# Fitting a helical minibinder to a DUF4783 protein

The binder covers a face of β-strands and neighboring loops on a DUF4783 domain-containing protein from Mucilaginibacter. Two binder helices lie across this surface, which combines aromatic and other nonpolar side chains with charged ones.

Target sequence: MKVIYLHSIILLFLQPLGVKADPIDNIMHMLRQGNTYELSKLFSDNVEVTVLDSDNSLDKATAVPALDKFFADNKPKSVRLFHKIDSNPNYLFGVVFLNTDKGLYRIALTLDKHGTEMKIVEMRIEVEKTK

Starting binder: SFEEARRRLENLLRIFPIFEEIYREFEREIEEERRSGRPPLPPKERKEIREALRSDFQDGEKRVQRARRAVEEAEQ

Computed backbone of the complex, before any changes:
């Protein structure tokens, strides 16, 4: 009986036993903590990261210190999901709001499926107008 | 440098189709709301989602064009 379910049950068992199904929730926790190190583990090798300067996207290596500086200058208070586009299992787009001691930021996240994981291929942080 | 500019161009060309698919998926969500009879997203919220998507899509062609120029200038 258990052997009969090998292919299907392995996938189902891995989901309950392993990392969760919603990578946006995980990213939101990392953003709330200002945890650049854990966030960078989710970057694809060719990620494009923009921190407040839309004309200057950063690669994985340069994004880490820029995000460290951003969180040092803007201490996170809360993170809220605004919208998610996820009906295609190969892509995921999310917009979250990051509330900090310096103001509100809108963070747009684009993920692409790499094997069994969703990796961040683009992350954009911009000042959000309140109201 | 030339190699950094070329890498950035290659990355943009790889991810640009993903942005287009996401934009189409959002437009399908709006059409499905209309056909289902459910109340649509408030206009302010729809505008904010479009603005986030527009940063990736409408600027996407400009980002590619700037990256091509940077490669050309670095070749000199």
């Amino acid at each position: 009986m258990k052997v009969i379910y090998l292919h299907s049950i392995i996938l189902l068992f891995l989901q309950p036993l392993g990392v969760k199904a919603d990578p946006i929730d995980n990213i939101m926790h990392m953003l709330r903590q200002g945890n650049t190190y854990e966030l960078s583990k989710l970057f694809s090798d060719n990620v494009e990261v923009t921190v407040l300067d839309s004309d200057n996207s950063l690669d994985k290596a340069t994004a880490v210190p820029a995000l460290d500086k951003f969180f040092a200058d803007n201490k996170p208070k809360s993170v809220r999901l605004f919208h998610k586009i996820d009906s295609n299992p190969n892509y995921l787009f999310g917009v979250v709001f990051l509330n900090t001691d310096k103001g509100l930021y809108r963070i747009a996240l684009t993920l692409d499926k790499h094997g069994t994981e969703m990796k961040i291929v683009e992350m954009r942080i911009e000042v959000e107008k309140t109201k | 440098s030339f190699e950094e500019a070329r890498r950035r161009l290659e990355n943009l060309l790889r991810i640009f189709p993903i942005f287009e698919e996401i934009y189409r998926e959002f437009e399908r969500e709006i059409e499905e709301e209309r056909r289902s009879g459910r109340p649509p997203l408030p206009p302010k919220e729809r505008k904010e989602i479009r603005e986030a998507l527009r940063s990736d899509f409408q600027d996407g062609e400009k980002r590619v064009q700037r990256a091509r120029r940077a490669v050309e200038e670095a070749e000199q």

Every structure and outcome here is predicted by a model, with no binding measured. Each design edits the incumbent, the best binder so far. Residues belong to the binder unless labelled as the target's.

## Design 1

Q: In helix 1, I15 rests against target V121. What does I15K do?

A: Predicted affinity rises, and this becomes the incumbent. Lysine keeps that contact, hydrogen-bonds to the same residue's backbone and forms a salt bridge with target E122. Its long stem and charged tip probably suit this mixed patch. R63 also pairs with target E48.

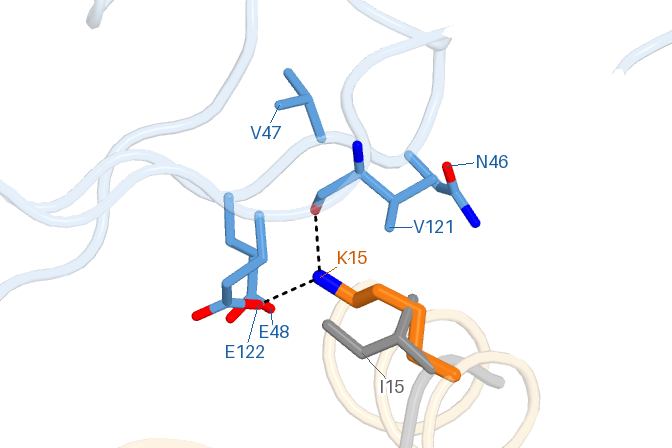
I15K near target V121 and E122, with the old side chain gray, the new one orange and target residues blue. Dashes in these pictures mark polar contacts in a single prediction; the description keeps to bonds found in a majority of the models.

## Design 2

Q: I49, in helix 2, lies against target F82 and H83. How does I49P fare?

A: It scores far below the incumbent, and the model cannot place it confidently. Proline lacks a backbone amide hydrogen and probably disrupts the helix.

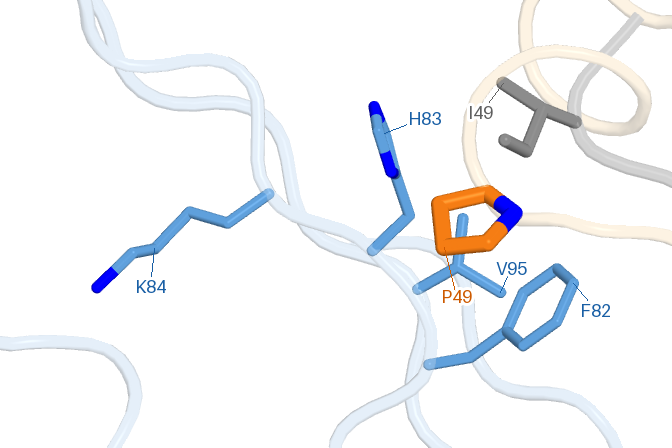
I49P overlaid on the incumbent's pose, beside target F82 and H83.

## Design 3

Q: N11 in helix 1 touches target N46, K44 in helix 2 grazes target T130, and I49 meets target F82 and H83. What follows from N11M, K44Q and I49N?

A: Binding is much less likely, by the model, and no reliable pose emerges. Polar asparagine may suit the aromatic patch poorly, though any of the edits could contribute.

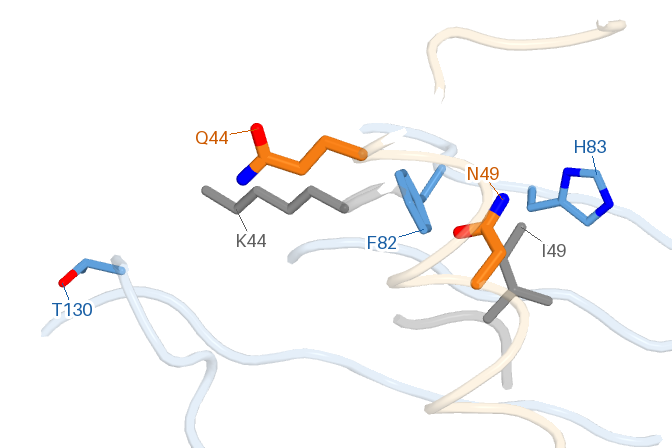
I49N and K44Q overlaid on the incumbent's pose, near target F82, H83 and T130.

## Design 4

Q: F19, in helix 1, contacts target T110 and E122. What if F19L accompanies N11M, beside target N46?

A: Predicted affinity falls sharply. M11 adds contact with target E48 and R14 pairs with target D112, but L19 reaches only target T110, and K15 loses its hydrogen bond to target V121. Leucine may cover this surface less well than the ring did.

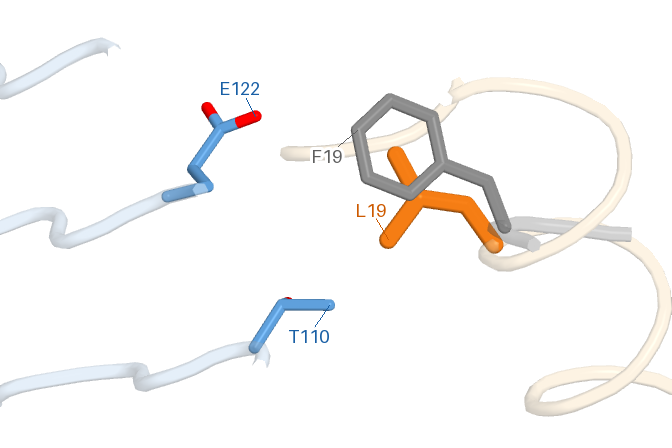
F19L beside target T110 and E122.

## Design 5

Q: E29, in helix 1, hydrogen-bonds to target H83. What is the effect of E29L?

A: The edit is predicted to diminish binding greatly, leaving the pose uncertain. Leucine's side chain cannot hydrogen-bond, which suggests that this polar link matters.

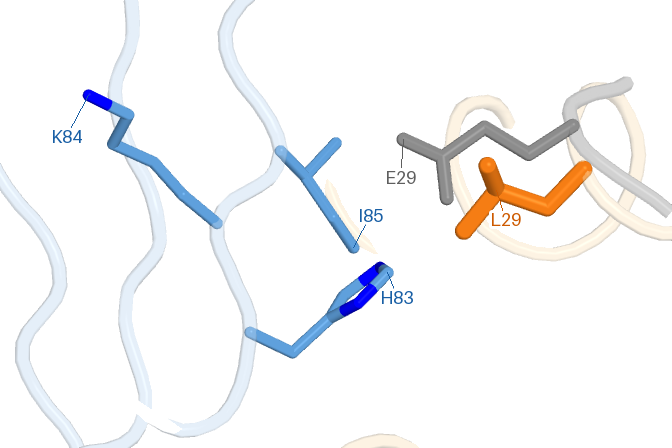
E29L overlaid on the incumbent's pose, near target H83, K84 and I85.

## Design 6

Q: In helix 1, R7 has no steady partner, while E25 touches target I85 and hydrogen-bonds to target S87 and N88. How do R7K and E25M compare?

A: Predicted affinity is essentially unchanged, so the incumbent stays. M25 lies along target I85 through N88 and Y91, perhaps making up in packing for the lost hydrogen bonds.

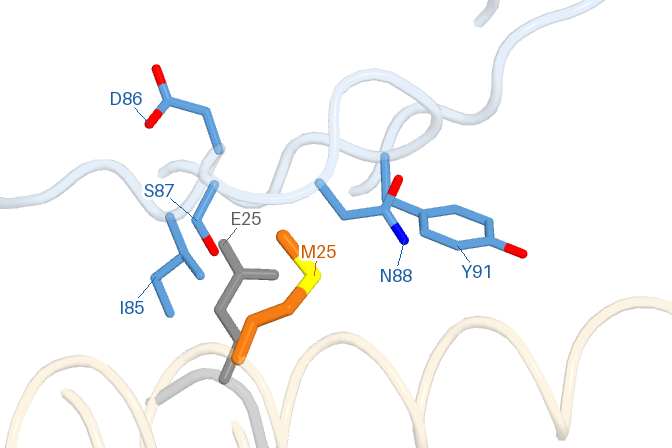
E25M beside target I85 through N88 and Y91.

## Design 7

Q: Also in helix 1, R14 lacks a lasting contact and I18 sits against target Y91 and D112. What comes of R14Q with I18Y?

A: The pair scores far below the incumbent, without a dependable pose. Tyrosine may be too bulky here, or losing arginine's charge may matter.

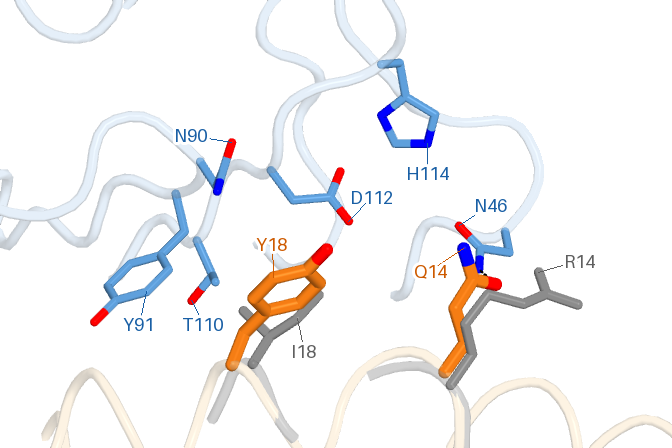
I18Y and R14Q near target N46, Y91 and D112.

## Design 8

Q: E25 bonds to target S87 and N88, R34 in helix 1 has no regular partner, and I49 touches target F82 and H83. What about E25D, R34E and I49L?

A: Predicted affinity drops steeply, and the binder's placement is unclear. With two side chains reshaped and a charge reversed, the cause is unresolved.

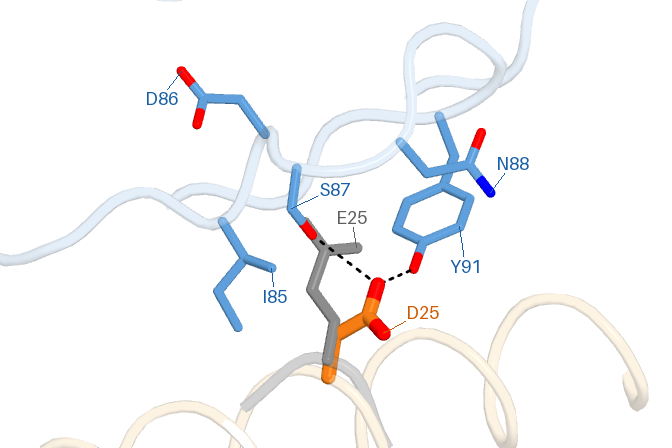
E25D near target S87, N88 and Y91.

## Design 9

Q: Loop residue L41 makes no stable contact, and D56 in helix 2 pairs with target R124 near the like-charged target E122. What do L41Y and D56N bring?

A: This design is less likely to bind, by the model. Y41 reaches target H83 and N56 hydrogen-bonds to target T110, but these gains may not repay the lost salt bridge.

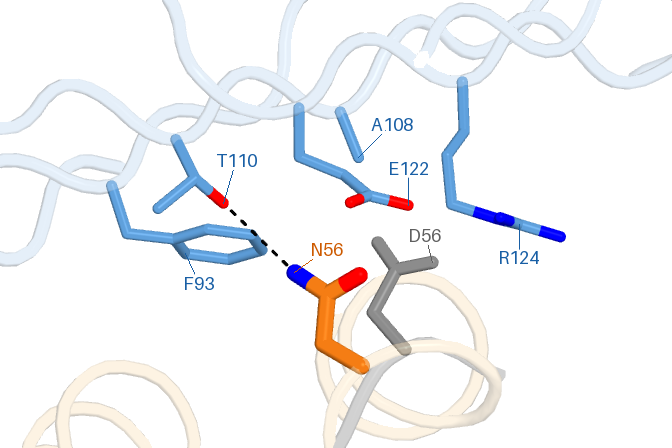
D56N among target T110, E122 and R124.

## Design 10

Q: E21 in helix 1 leans on target Y91, E29 bonds to target H83, and K44 brushes target T130. Where do E21W, E29N and K44N lead?

A: They score far below the incumbent and yield no trustworthy pose. Replacing E29 is a plausible cause given design 5, although the large tryptophan could also interfere.

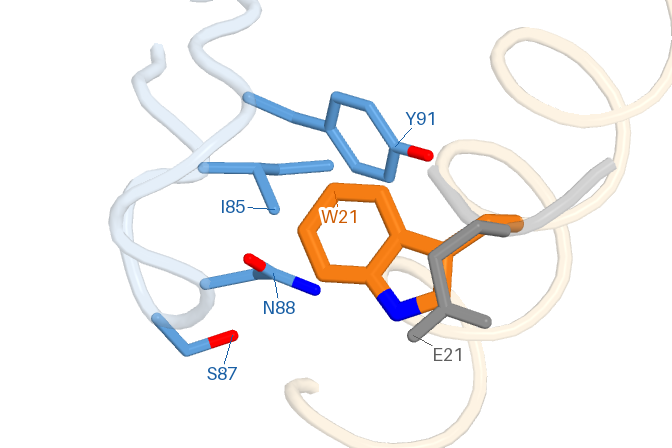
E21W near target S87, N88 and Y91.

## Design 11

Q: Binder E48, in helix 2, touches target F82 close to the acidic target E128. What happens with E48K plus E21N, beside target Y91?

A: Predicted affinity falls. Both aromatic contacts persist and K48 forms a salt bridge with target E128, while R8 loses a hydrogen bond to target S57. The contacts do not clearly explain the decline.

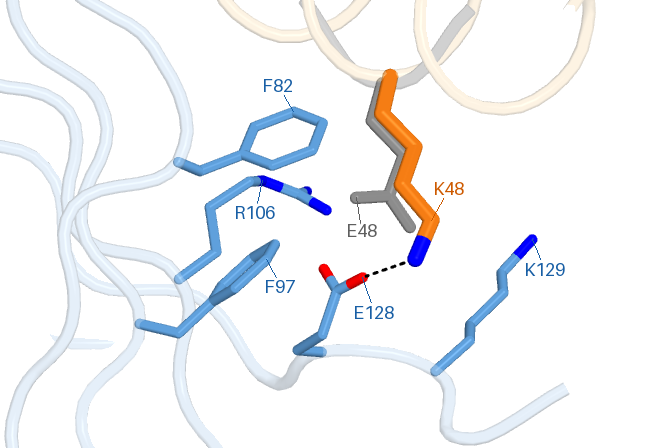
Binder edit E48K near target F82, R106 and E128.

## Design 12

Q: N11 touches target N46, while A52 in helix 2 scarcely reaches target F93, V95 and A108. How do N11D and A52I perform?

A: They are predicted to boost binding, and both join the incumbent. D11 keeps its neighbor, and I52 settles against target V95 and R106, plausibly filling space that alanine left open. R8 gains a salt bridge to target E48 as K15 loses its own to target E122, so the credit is hard to assign.

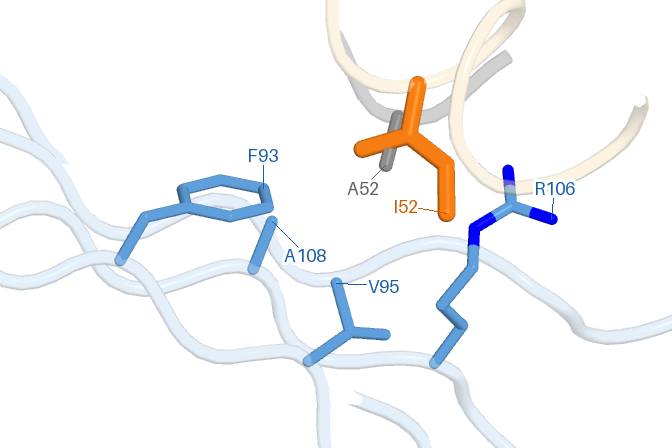
A52I among target F93, V95, R106 and A108.

## Design 13

Q: F26 in helix 1 covers target H83 and I85, and L53 in helix 2 meets target F93. What results from F26V and L53M?

A: The model finds binding far less likely and settles on no clear pose. Shrinking F26 may leave a hollow, though methionine's share is unknown.

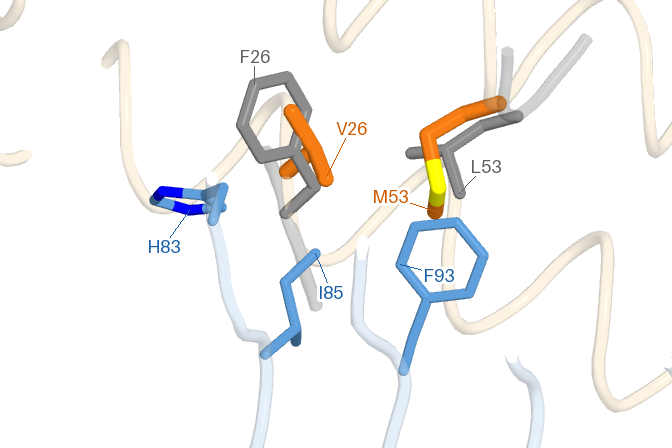
F26V and L53M beside target H83, I85 and F93.

## Design 14

Q: R8, in helix 1, forms a salt bridge with target E48. What does R8Y change?

A: It scores below the incumbent. Tyrosine hydrogen-bonds to the same glutamate, but a neutral side chain probably attracts it less. D59 and R63 also lose some packing.

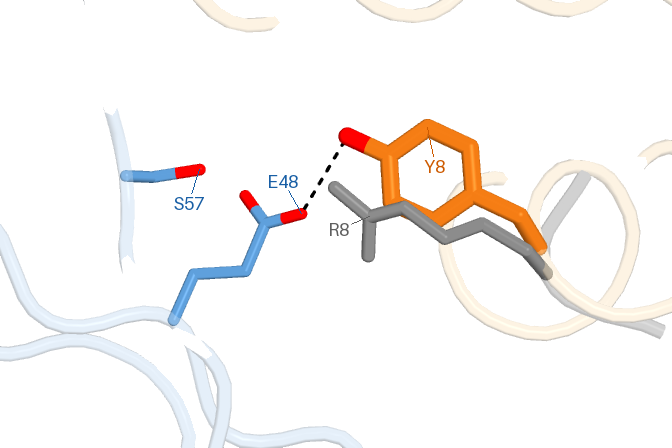
R8Y near target E48 and S57.

## Design 15

Q: I22 in helix 1 contacts target Y91 and F93, and I49 contacts target F82 and H83. How do I22V and I49M fare?

A: Predicted affinity rises, making this the incumbent. Both positions keep their partners, and M49 also reaches target F93 and V95. Flexible, nonpolar methionine may fit this patch better, although valine could contribute too.

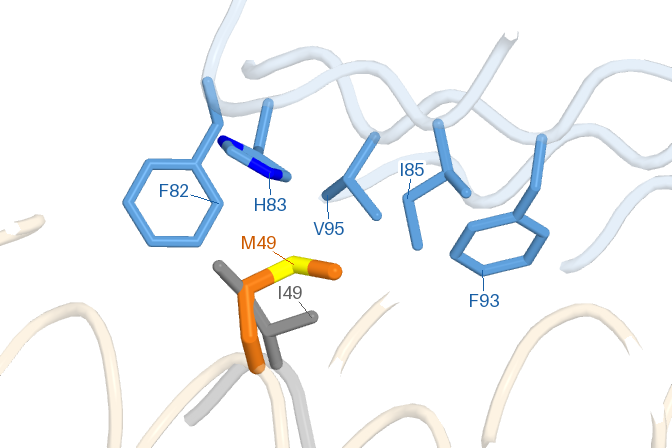
I49M among target F82, H83, F93 and V95.

## Design 16

Q: F16 in helix 1 has no steady partner, E25 now hydrogen-bonds to target S87 and Y91, and S55 in helix 2 bonds to target R124. What do F16L, E25D and S55E do?

A: The design scores above the incumbent and replaces it. D25 keeps the bond to target Y91, while E55 forms a salt bridge with target R106 despite lying near target E126. That bridge may help, but no edit is isolated. E25D, also present in design 8, is evidently tolerated in this setting.

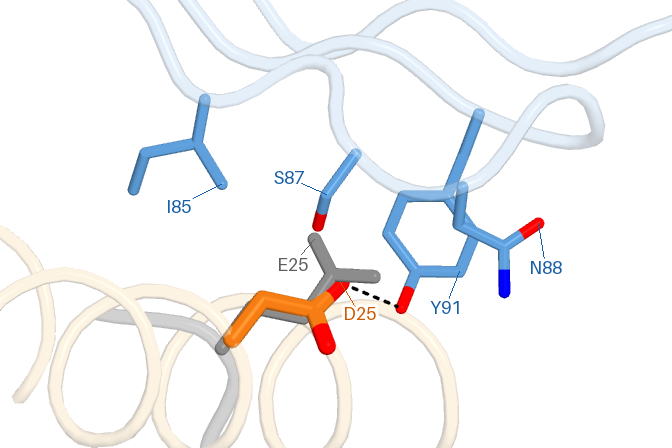
E25D beside target I85, S87, N88 and Y91.

## What this target wants

Design 16 is the best overall and scores far above the start, carrying N11D, I15K, F16L, I22V, E25D, I49M, A52I and S55E.

Final binder: SFEEARRRLEDLLRKLPIFEEVYRDFEREIEEERRSGRPPLPPKERKEMREILREDFQDGEKRVQRARRAVEEAEQ

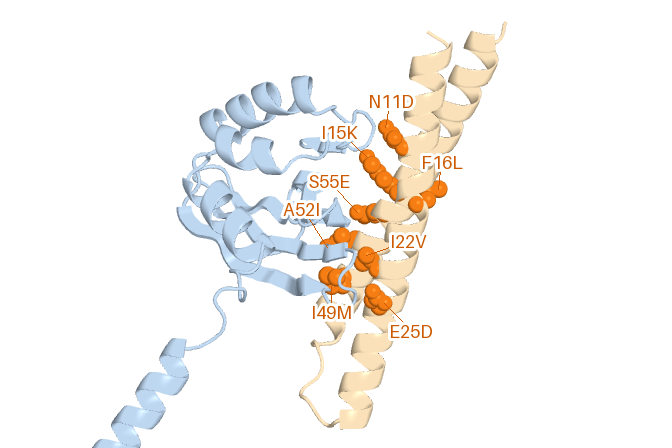
The final complex, with the target pale blue, the binder pale orange and side chains that differ from the start as orange spheres.

The predictions favor a nonpolar center, with V22, F26, M49, I52 and L53 covering target F82, H83, I85, Y91, F93 and V95. I18 and the ring of F19 extend this packing toward target T110 and D112.

Around that center, they favor polar side chains with matching partners. Single edits support lysine at 15 to reach the target backbone, glutamate at 29 for target H83, and arginine at 8 for target E48. Combined edits suggest, less firmly, acids at 55 and 56 facing target R106 and R124. Position 25 appears more permissive.

The model disfavors proline at 49, leucine at 29 and tyrosine at 8. Smaller residues at 19 or 26, bulkier ones at 18 or 21, and asparagine or leucine at 49 also look risky, though each appears only alongside other edits.